The target is the SKP1 component POZ domain-containing protein from Nicotiana attenuata.

Target sequence: MSSSSVIILKSFDGETIEVEENVVYHSKLIERVCRTIEMNPRIVPLFNVRYNILAKVIDFMKHETEPLMTANGGDVRRSFHAHFLDDVDNDMMVNLVNAAHYMGVESLENYLVGAVQRNFNQNDVNSIGGYFAIP

Starting minibinder: SREEAEEAFVPHMSKKIVERKIEEAGGDKDAAAEAIKNFIKNVKKAAKKTKSKKIKKLLKKFAKKLEELLEELEEE

Backbone model:
């Protein structure tokens, strides 16, 4: 049991998820909101983020927070980054970018900008349009 | 919503891409402008390639916004 408190996040569609404070503080929005809440447990509504997107963002933040418990910790994170977008279609990609911006998750924003750059990179002409070239 | 996605993605991603291209060029505006032109070319290729009307419209707006930012960069 870590000494961190639990934050309750409420998605726009009404679902809730409990997340450790140190994980959700990757979100500048949540950090700022939590400074103004005096109650326990703290409940942070996210008015522009649906649960499926919120769960994806939380998963990313957990992997940014996960301590290096083994010699392979860096390899685990790299593998996670390599596959994070495998199940993401064009609508989810747009929603993830908007959610990362709205929630102020800088690490996810930087990751997604890089993914968009690589998607339209001149050196990979045959895969131009990847996330966005769906039939 | 779909309208919200179009409003936020296009201006936000366009700004971030241009900023990153400028940073990668070390502030060299001519190098950044060339990189942005090549990126826009590839966005337009993707817009022609996609069979989705929704995504085609999005990519056309993305390319247009990038062109506007490129003009602003070149006017300095």
């Amino acid at each position: 049991m870590s000494s961190s408190s639990v934050i309750i996040l409420k998605s726009f569609d009404g679902e809730t998820i409990e997340v450790e404070e140190n994980v959700v503080y990757h979100s500048k929005l949540i950090e700022r909101v939590c400074r103004t809440i005096e109650m326990n447990p703290r409940i942070v509504p996210l008015f522009n983020v649906r649960y499926n997107i919120l769960a994806k963002v939380i998963d990313f933040m957990k992997h940014e927070t996960e301590p290096l418990m083994t010699a392979n910790g860096g390899d685990v994170r790299r593998s996670f980054h390599a596959h994070f977008l495998d199940d993401v279609d064009n609508d989810m990609m747009v929603n993830l970018v908007n959610a990362a911006h709205y929630m102020g998750v800088e690490s996810l924003e930087n990751y997604l900008v890089g993914a968009v750059q690589r998607n339209f990179n001149q050196n990979d002409v045959n895969s131009i349009g990847g996330y966005f070239a769906i039939p | 919503s779909r309208e919200e996605a179009e409003e936020a993605f296009v201006p936000h991603m366009s700004k971030k891409i241009v900023e990153r291209k400028i940073e990668e060029a070390g502030g060299d505006k001519d190098a950044a402008a060339e990189a942005i032109k090549n990126f826009i070319k590839n966005v337009k290729k993707a817009a022609k390639k996609t069979k989705s009307k929704k995504i085609k419209k999005l990519l056309k707006k993305f390319a247009k916004k990038l062109e506007e930012l490129l003009e602003e960069l070149e006017e300095e």

All structures here are computer models, so every effect on binding is a prediction rather than a measurement.

## Design 1: Ala5Asp

Ala5Asp is predicted to weaken binding sharply compared with the starting design, our reference. Ala5, in the binder's first helix, only grazes the target's Val94, Asn95 and Asn98. With aspartate there, the binder has no reliable placement, perhaps because a charged group sits poorly so close to that surface.

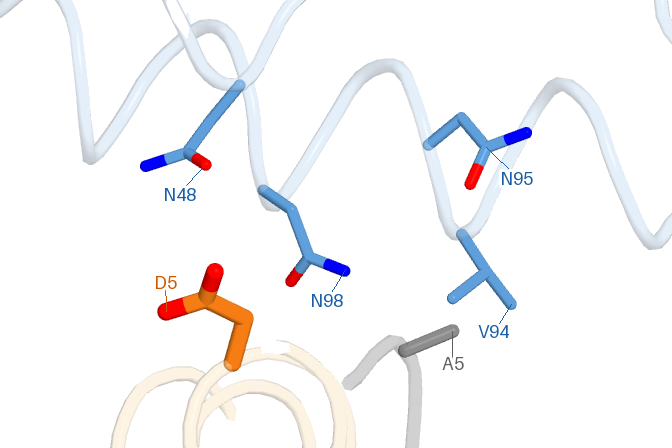
Ala5Asp overlaid on the reference pose near target Val94, Asn95 and Asn98, with the old side chain gray, the new one orange and target residues blue. Only one of the repeated predictions is pictured each time, with dashes for its possible hydrogen bonds; a bond that most other predictions lack is treated as absent in the text.

## Design 2: Glu4Asp + Phe9Leu + Val43Lys

As far as predicted binding goes, Glu4Asp + Phe9Leu + Val43Lys is highly detrimental. Glu4 has no lasting contact, but Phe9 nestles against the target's Val94, Val97 and Phe132, and Val43, in helix 2, meets target Phe120. Shrinking one hydrophobic anchor or charging the other could explain why the pose becomes uncertain.

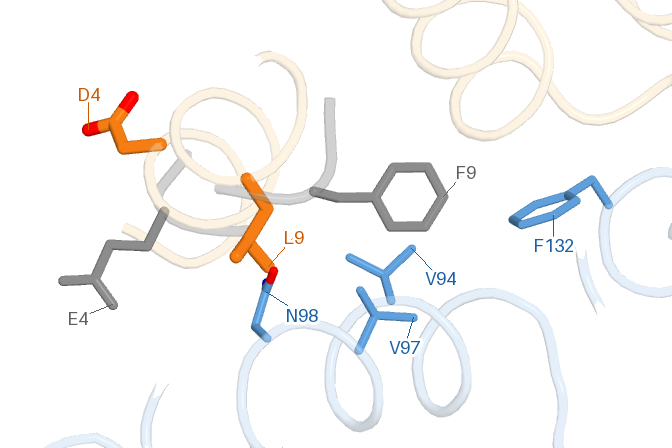
Phe9Leu and Glu4Asp overlaid on the reference pose, with target Val94, Val97, Asn98 and Phe132.

## Design 3: Ala8Val + Asn42Pro + Ile55Gln

What Ala8Val + Asn42Pro + Ile55Gln does to modeled binding is weaken it greatly. Val8 makes firmer contact with target Asn98, and Gln55, in helix 3, trades contact with target Asn90 for a hydrogen bond to the target's Gly129 backbone. But Pro42 loses asparagine's hydrogen bond to the backbone of target Phe120 and may distort helix 2. The three effects can't be separated.

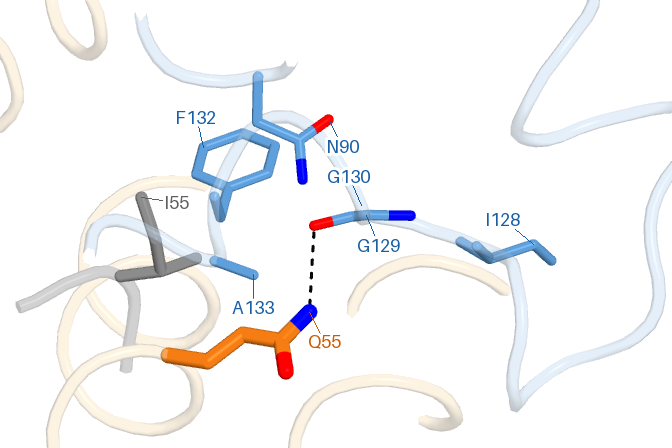
Ile55Gln with target Asn90, Gly129, Phe132 and Ala133.

## Design 4: Ala8Glu

The predicted outcome of Ala8Glu is a large loss of binding. Ala8, in helix 1, merely brushes target Asn98, yet with glutamate there the model finds no dependable pose. So slight a contact doesn't explain the result.

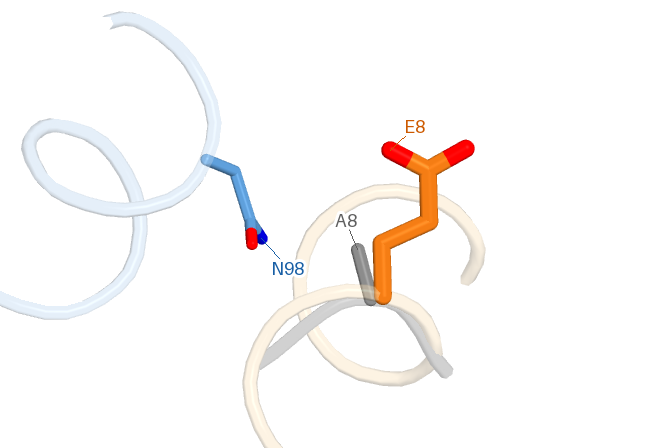
Ala8Glu beside target Asn98.

## Design 5: Glu24Gln

Glu24Gln substantially weakens predicted binding. Glu24 lies late in helix 1, just within reach of target Gln117. Glutamine keeps the shape and removes the charge, but the binder's placement becomes uncertain, for no reason the contacts reveal.

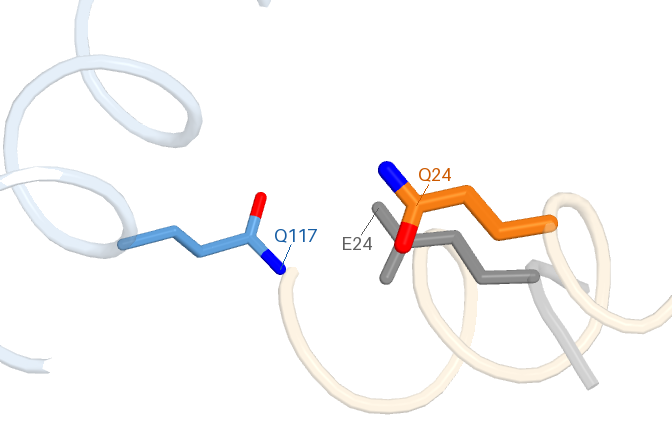
Glu24Gln beside target Gln117.

## Design 6: His12Pro + Met13Glu + Phe62Met

For modeled binding, His12Pro + Met13Glu + Phe62Met is severely detrimental, leaving no trustworthy pose. In the reference, His12 hydrogen bonds to the target's His101 and Glu109, Met13 lies against its Val97, Val113 and Val116, and Phe62 in helix 3 touches its Val116 and Phe120. A helix-breaking proline, a charge among valines and a lost aromatic ring are all plausible causes.

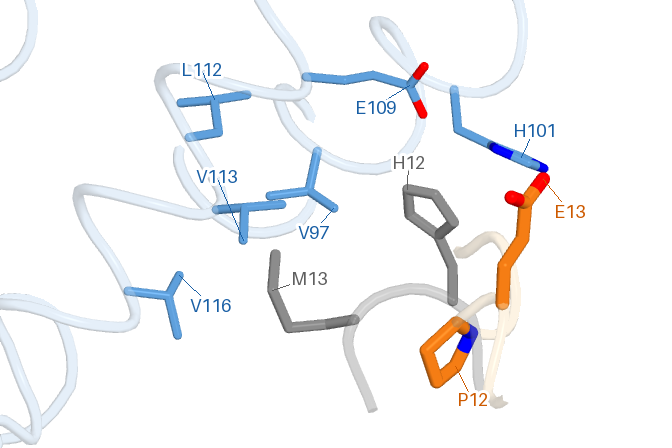
Met13Glu and His12Pro overlaid on the reference pose, with target Val97, His101, Glu109, Val113 and Val116.

## Design 7: Glu4Asp + Ala46Asn + Phe62Tyr

What Glu4Asp + Ala46Asn + Phe62Tyr is expected to do to binding is weaken it markedly. Ala46, in helix 2, and Phe62 both rest against target Phe120, while Glu4 has no steady partner. Added polar bulk around that ring may be why no convincing pose emerges.

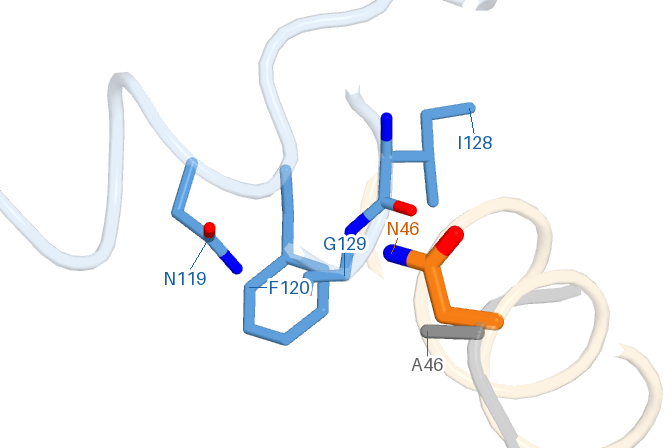
Ala46Asn overlaid on the reference pose, with target Asn119, Phe120 and Ile128.

## Design 8: Phe9Leu

The computed outcome of Phe9Leu is a steep loss of binding. This isolates one mutation from design 2, and it is enough to unsettle the pose. Leucine is still hydrophobic, but probably can't fill the space among target Val94, Val97 and Phe132 as the broad ring does.

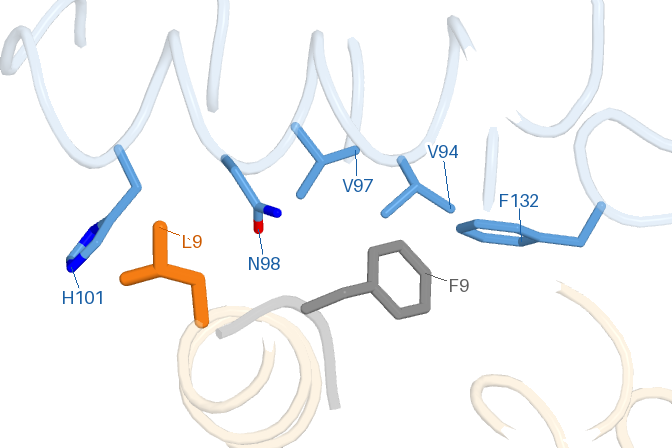
Phe9Leu with target Val94, Val97, Asn98 and Phe132.

## Design 9: Ala46Gln

Ala46Gln is predicted to weaken binding drastically. Alanine's methyl group sits against target Phe120, and with glutamine the binder has no clear placement. Together with the asparagine in design 7, this suggests there is little room here.

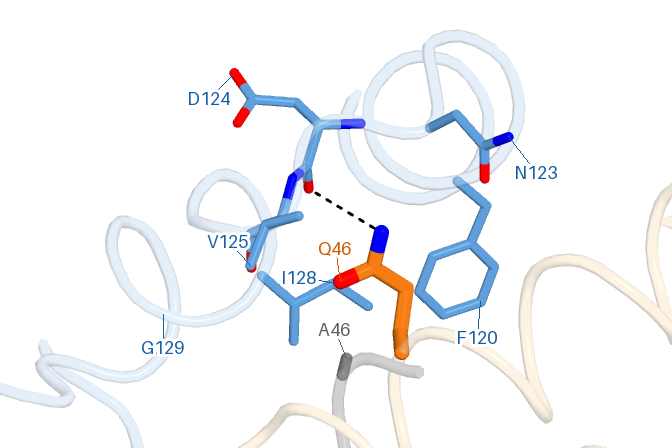
Ala46Gln with target Phe120, Val125 and Ile128.

## Design 10: Arg20Ala + Glu24Gln + Ala46Ser

As far as predicted binding goes, Arg20Ala + Glu24Gln + Ala46Ser is beneficial, and this design becomes the reference. Arg20, in helix 1, hydrogen bonds to the target's Gln117 and Asn110 backbone, whereas Ala20 only skims the surface. Now the binder's Gln24 and Lys21 hydrogen bond to Gln117 instead. Little Ser46 keeps the contact with target Phe120, and binder Leu59 joins it.

Removing arginine may open access to Gln117, which could explain why Glu24Gln fares differently than it does alone. Still, no single mutation can take the credit.

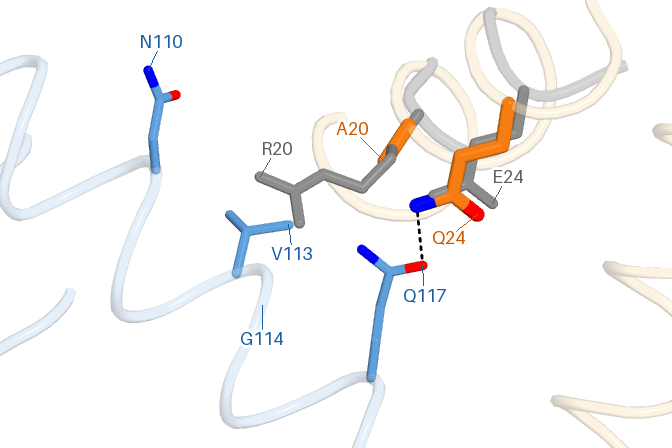
Arg20Ala and Glu24Gln with target Asn110, Val113 and Gln117.

## Design 11: Phe9His + Phe39Asn + Ile55Val

What Phe9His + Phe39Asn + Ile55Val does to computed binding is weaken it greatly. The binder adopts a different pose, in which His9 has no steady partner. Asn39, in helix 2, leaves the target's Gln117 and Phe120 for its Ala133 and Ile134, and Val55 moves from target Asn90 to Val97. The two phenylalanines probably help fix the binder's orientation.

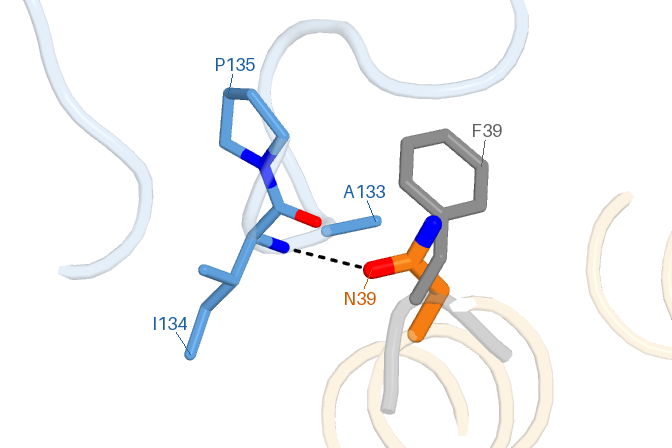
Phe39Asn, with the old binder overlaid on the new pose, near target Ala133, Ile134 and Pro135.

## Design 12: Asn42His

The predicted outcome of Asn42His is a major loss of binding. Histidine still touches target Phe120 but loses the hydrogen bond to its backbone, as proline does in design 3. Asparagine's amide appears to have the reach and geometry this bond needs.

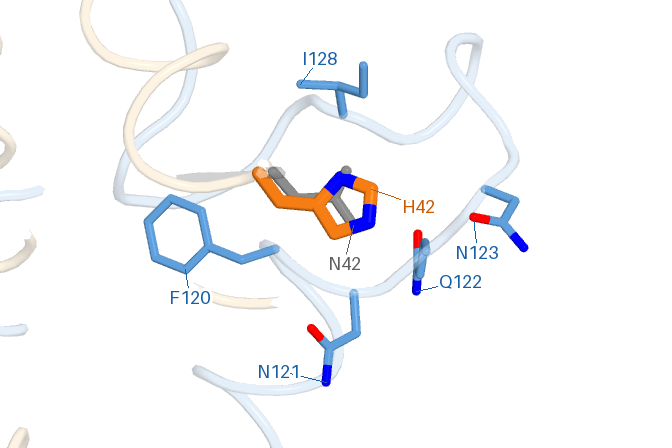
Asn42His with target Phe120, Asn121 and Gln122.

## Design 13: Ala20Val + Phe39Gln + Ile55Thr

Ala20Val + Phe39Gln + Ile55Thr strongly weakens modeled binding, and the pose becomes unreliable. Valine adds a branch near target Val113, while Phe39 (against target Gln117 and Phe120) and Ile55 (against target Asn90) both turn polar. Lost hydrophobic contact is a likely cause, though nothing isolates it.

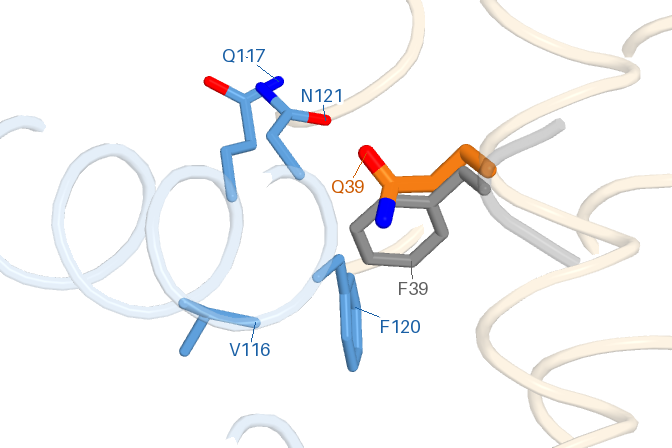
Phe39Gln with target Val116, Gln117 and Phe120.

## Design 14: Ile55Phe

In terms of predicted binding, Ile55Phe is about neutral, and it isn't carried forward. The ring keeps isoleucine's contact with target Asn90 and also reaches Asp91. This position seems to accommodate a larger hydrophobic group without profiting from it.

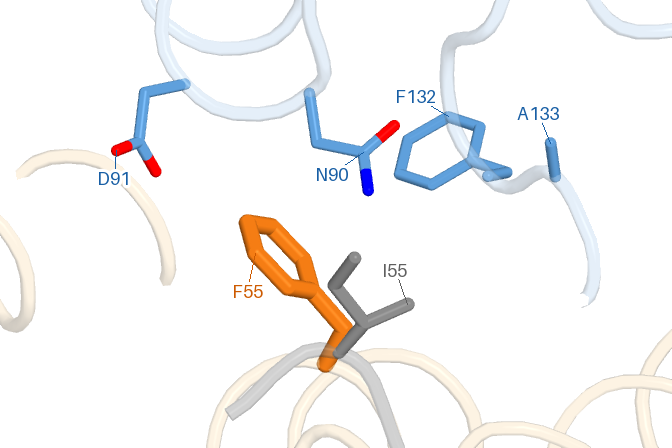
Ile55Phe with target Asn90, Asp91 and Phe132.

## Design 15: His12Tyr + Lys45Asn + Lys54Met

What His12Tyr + Lys45Asn + Lys54Met does to predicted binding is weaken it considerably. Tyr12 keeps touching target His101, reaches Val97 and hydrogen bonds to Glu109. However, Met54 in helix 3 gives up lysine's salt bridge to target Asp91, and Asn45 loses a faint contact with target Asn123. The binder's Lys21 and Phe39 also let go of target Gln117. These losses may outweigh whatever tyrosine adds.

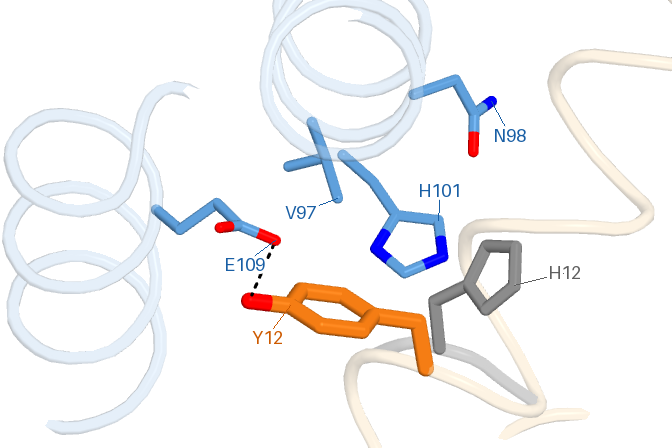
His12Tyr with target Val97, His101 and Glu109.

## Design 16: Glu6Gln + His12Arg + Phe39Leu

The modeled outcome of Glu6Gln + His12Arg + Phe39Leu is a large loss of binding, with no credible pose. Glu6 hardly reaches target Val94, so suspicion falls more on the two lost rings: His12 against target His101, and Phe39 against target Gln117 and Phe120.

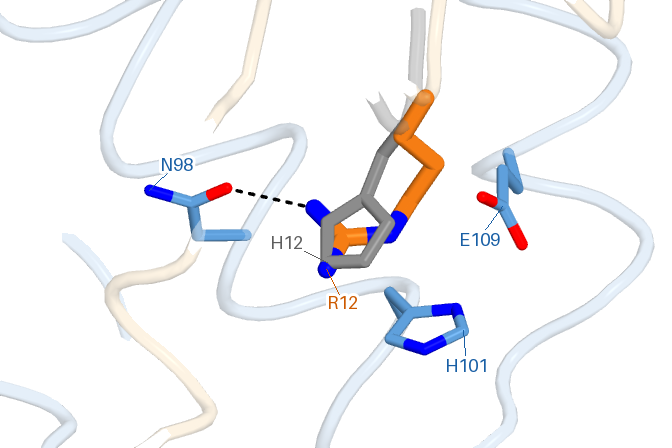
His12Arg with target Asn98, His101 and Glu109.

## Design 17: Ala8Glu

Ala8Glu is predicted to strengthen binding, and this design becomes the reference. Like alanine, Glu8 only brushes target Asn98, and binder Leu58 loses contact with target Phe132, so the contacts don't explain the gain. The same mutation is predicted to be very harmful in design 4, before the changes at positions 20, 24 and 46. A mutation's effect can depend on the sequence around it.

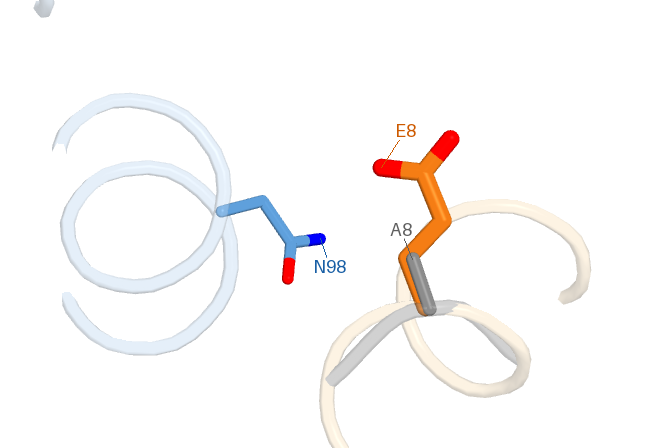
Ala8Glu next to target Asn98.

## Design 18: Lys21Tyr

As far as computed binding goes, Lys21Tyr is roughly neutral, so the reference keeps lysine. Lys21, in helix 1, hydrogen bonds to the target's Gln117 and Asn121. Tyrosine keeps the bond to Asn121 and leans on Gln117 instead, apparently an even trade.

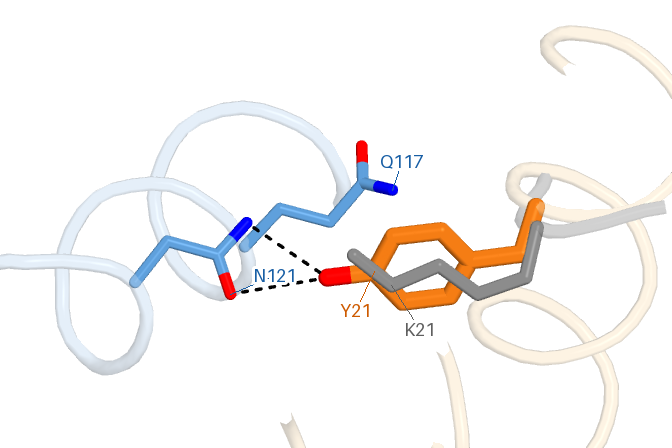
Lys21Tyr with target Gln117 and Asn121.

## Design 19: His12Ile

What His12Ile is predicted to do to binding is weaken it, so histidine stays. Isoleucine still touches target His101 but can't hydrogen bond to it. Elsewhere, the binder's Lys16 gains a salt bridge to target Glu109, but its Glu6 nears the like-charged target Asp91, and its Ile17 and Phe39 lose target Val116. Histidine's compact, polar ring seems to suit this site better.

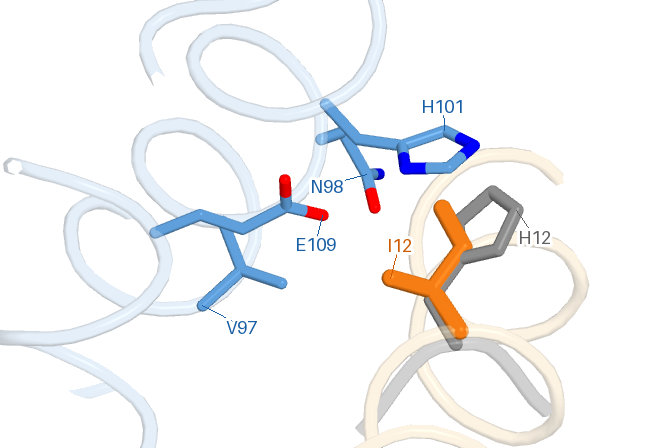
His12Ile with target Val97, His101 and Glu109.

## What this target wants

The best design overall is design 17, which carries Ala8Glu + Arg20Ala + Glu24Gln + Ala46Ser. It is predicted to bind far better than the start, with a confidently modeled interface.

Final sequence: SREEAEEEFVPHMSKKIVEAKIEQAGGDKDAAAEAIKNFIKNVKKSAKKTKSKKIKKLLKKFAKKLEELLEELEEE

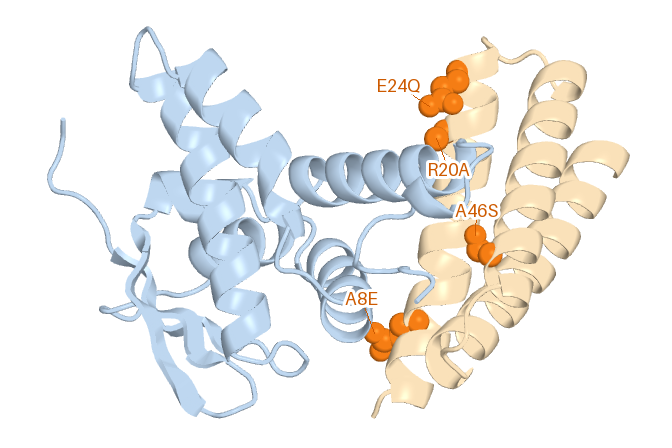
The final complex, with the target pale blue, the binder pale orange and the side chains that differ from the start as orange spheres.

The predictions favor a hydrophobic center. The binder's Phe9 and Met13 cover the target's Val94, Val97, Val113 and Val116, while its Ile17, Phe39, Val43, Leu59 and Phe62 gather around target Val116 and Phe120. The evidence is most direct at position 9, where even leucine falls short. Position 55 accepts isoleucine or phenylalanine.

Around that center, they favor well-placed polar groups: binder His12 at target His101, Asn42 at the target's Phe120 backbone, Lys21 and Gln24 at target Gln117, and Arg2 and Lys54 at target Asp91. Gln24 and Glu8 are favored only in designs that also have Ala20 and Ser46.

The models argue against aspartate at binder position 5, bulk at position 46 and replacing Phe9, His12 or Asn42. Prolines in the helices and polar or charged replacements in the hydrophobic center also look risky, though they appear only alongside other mutations.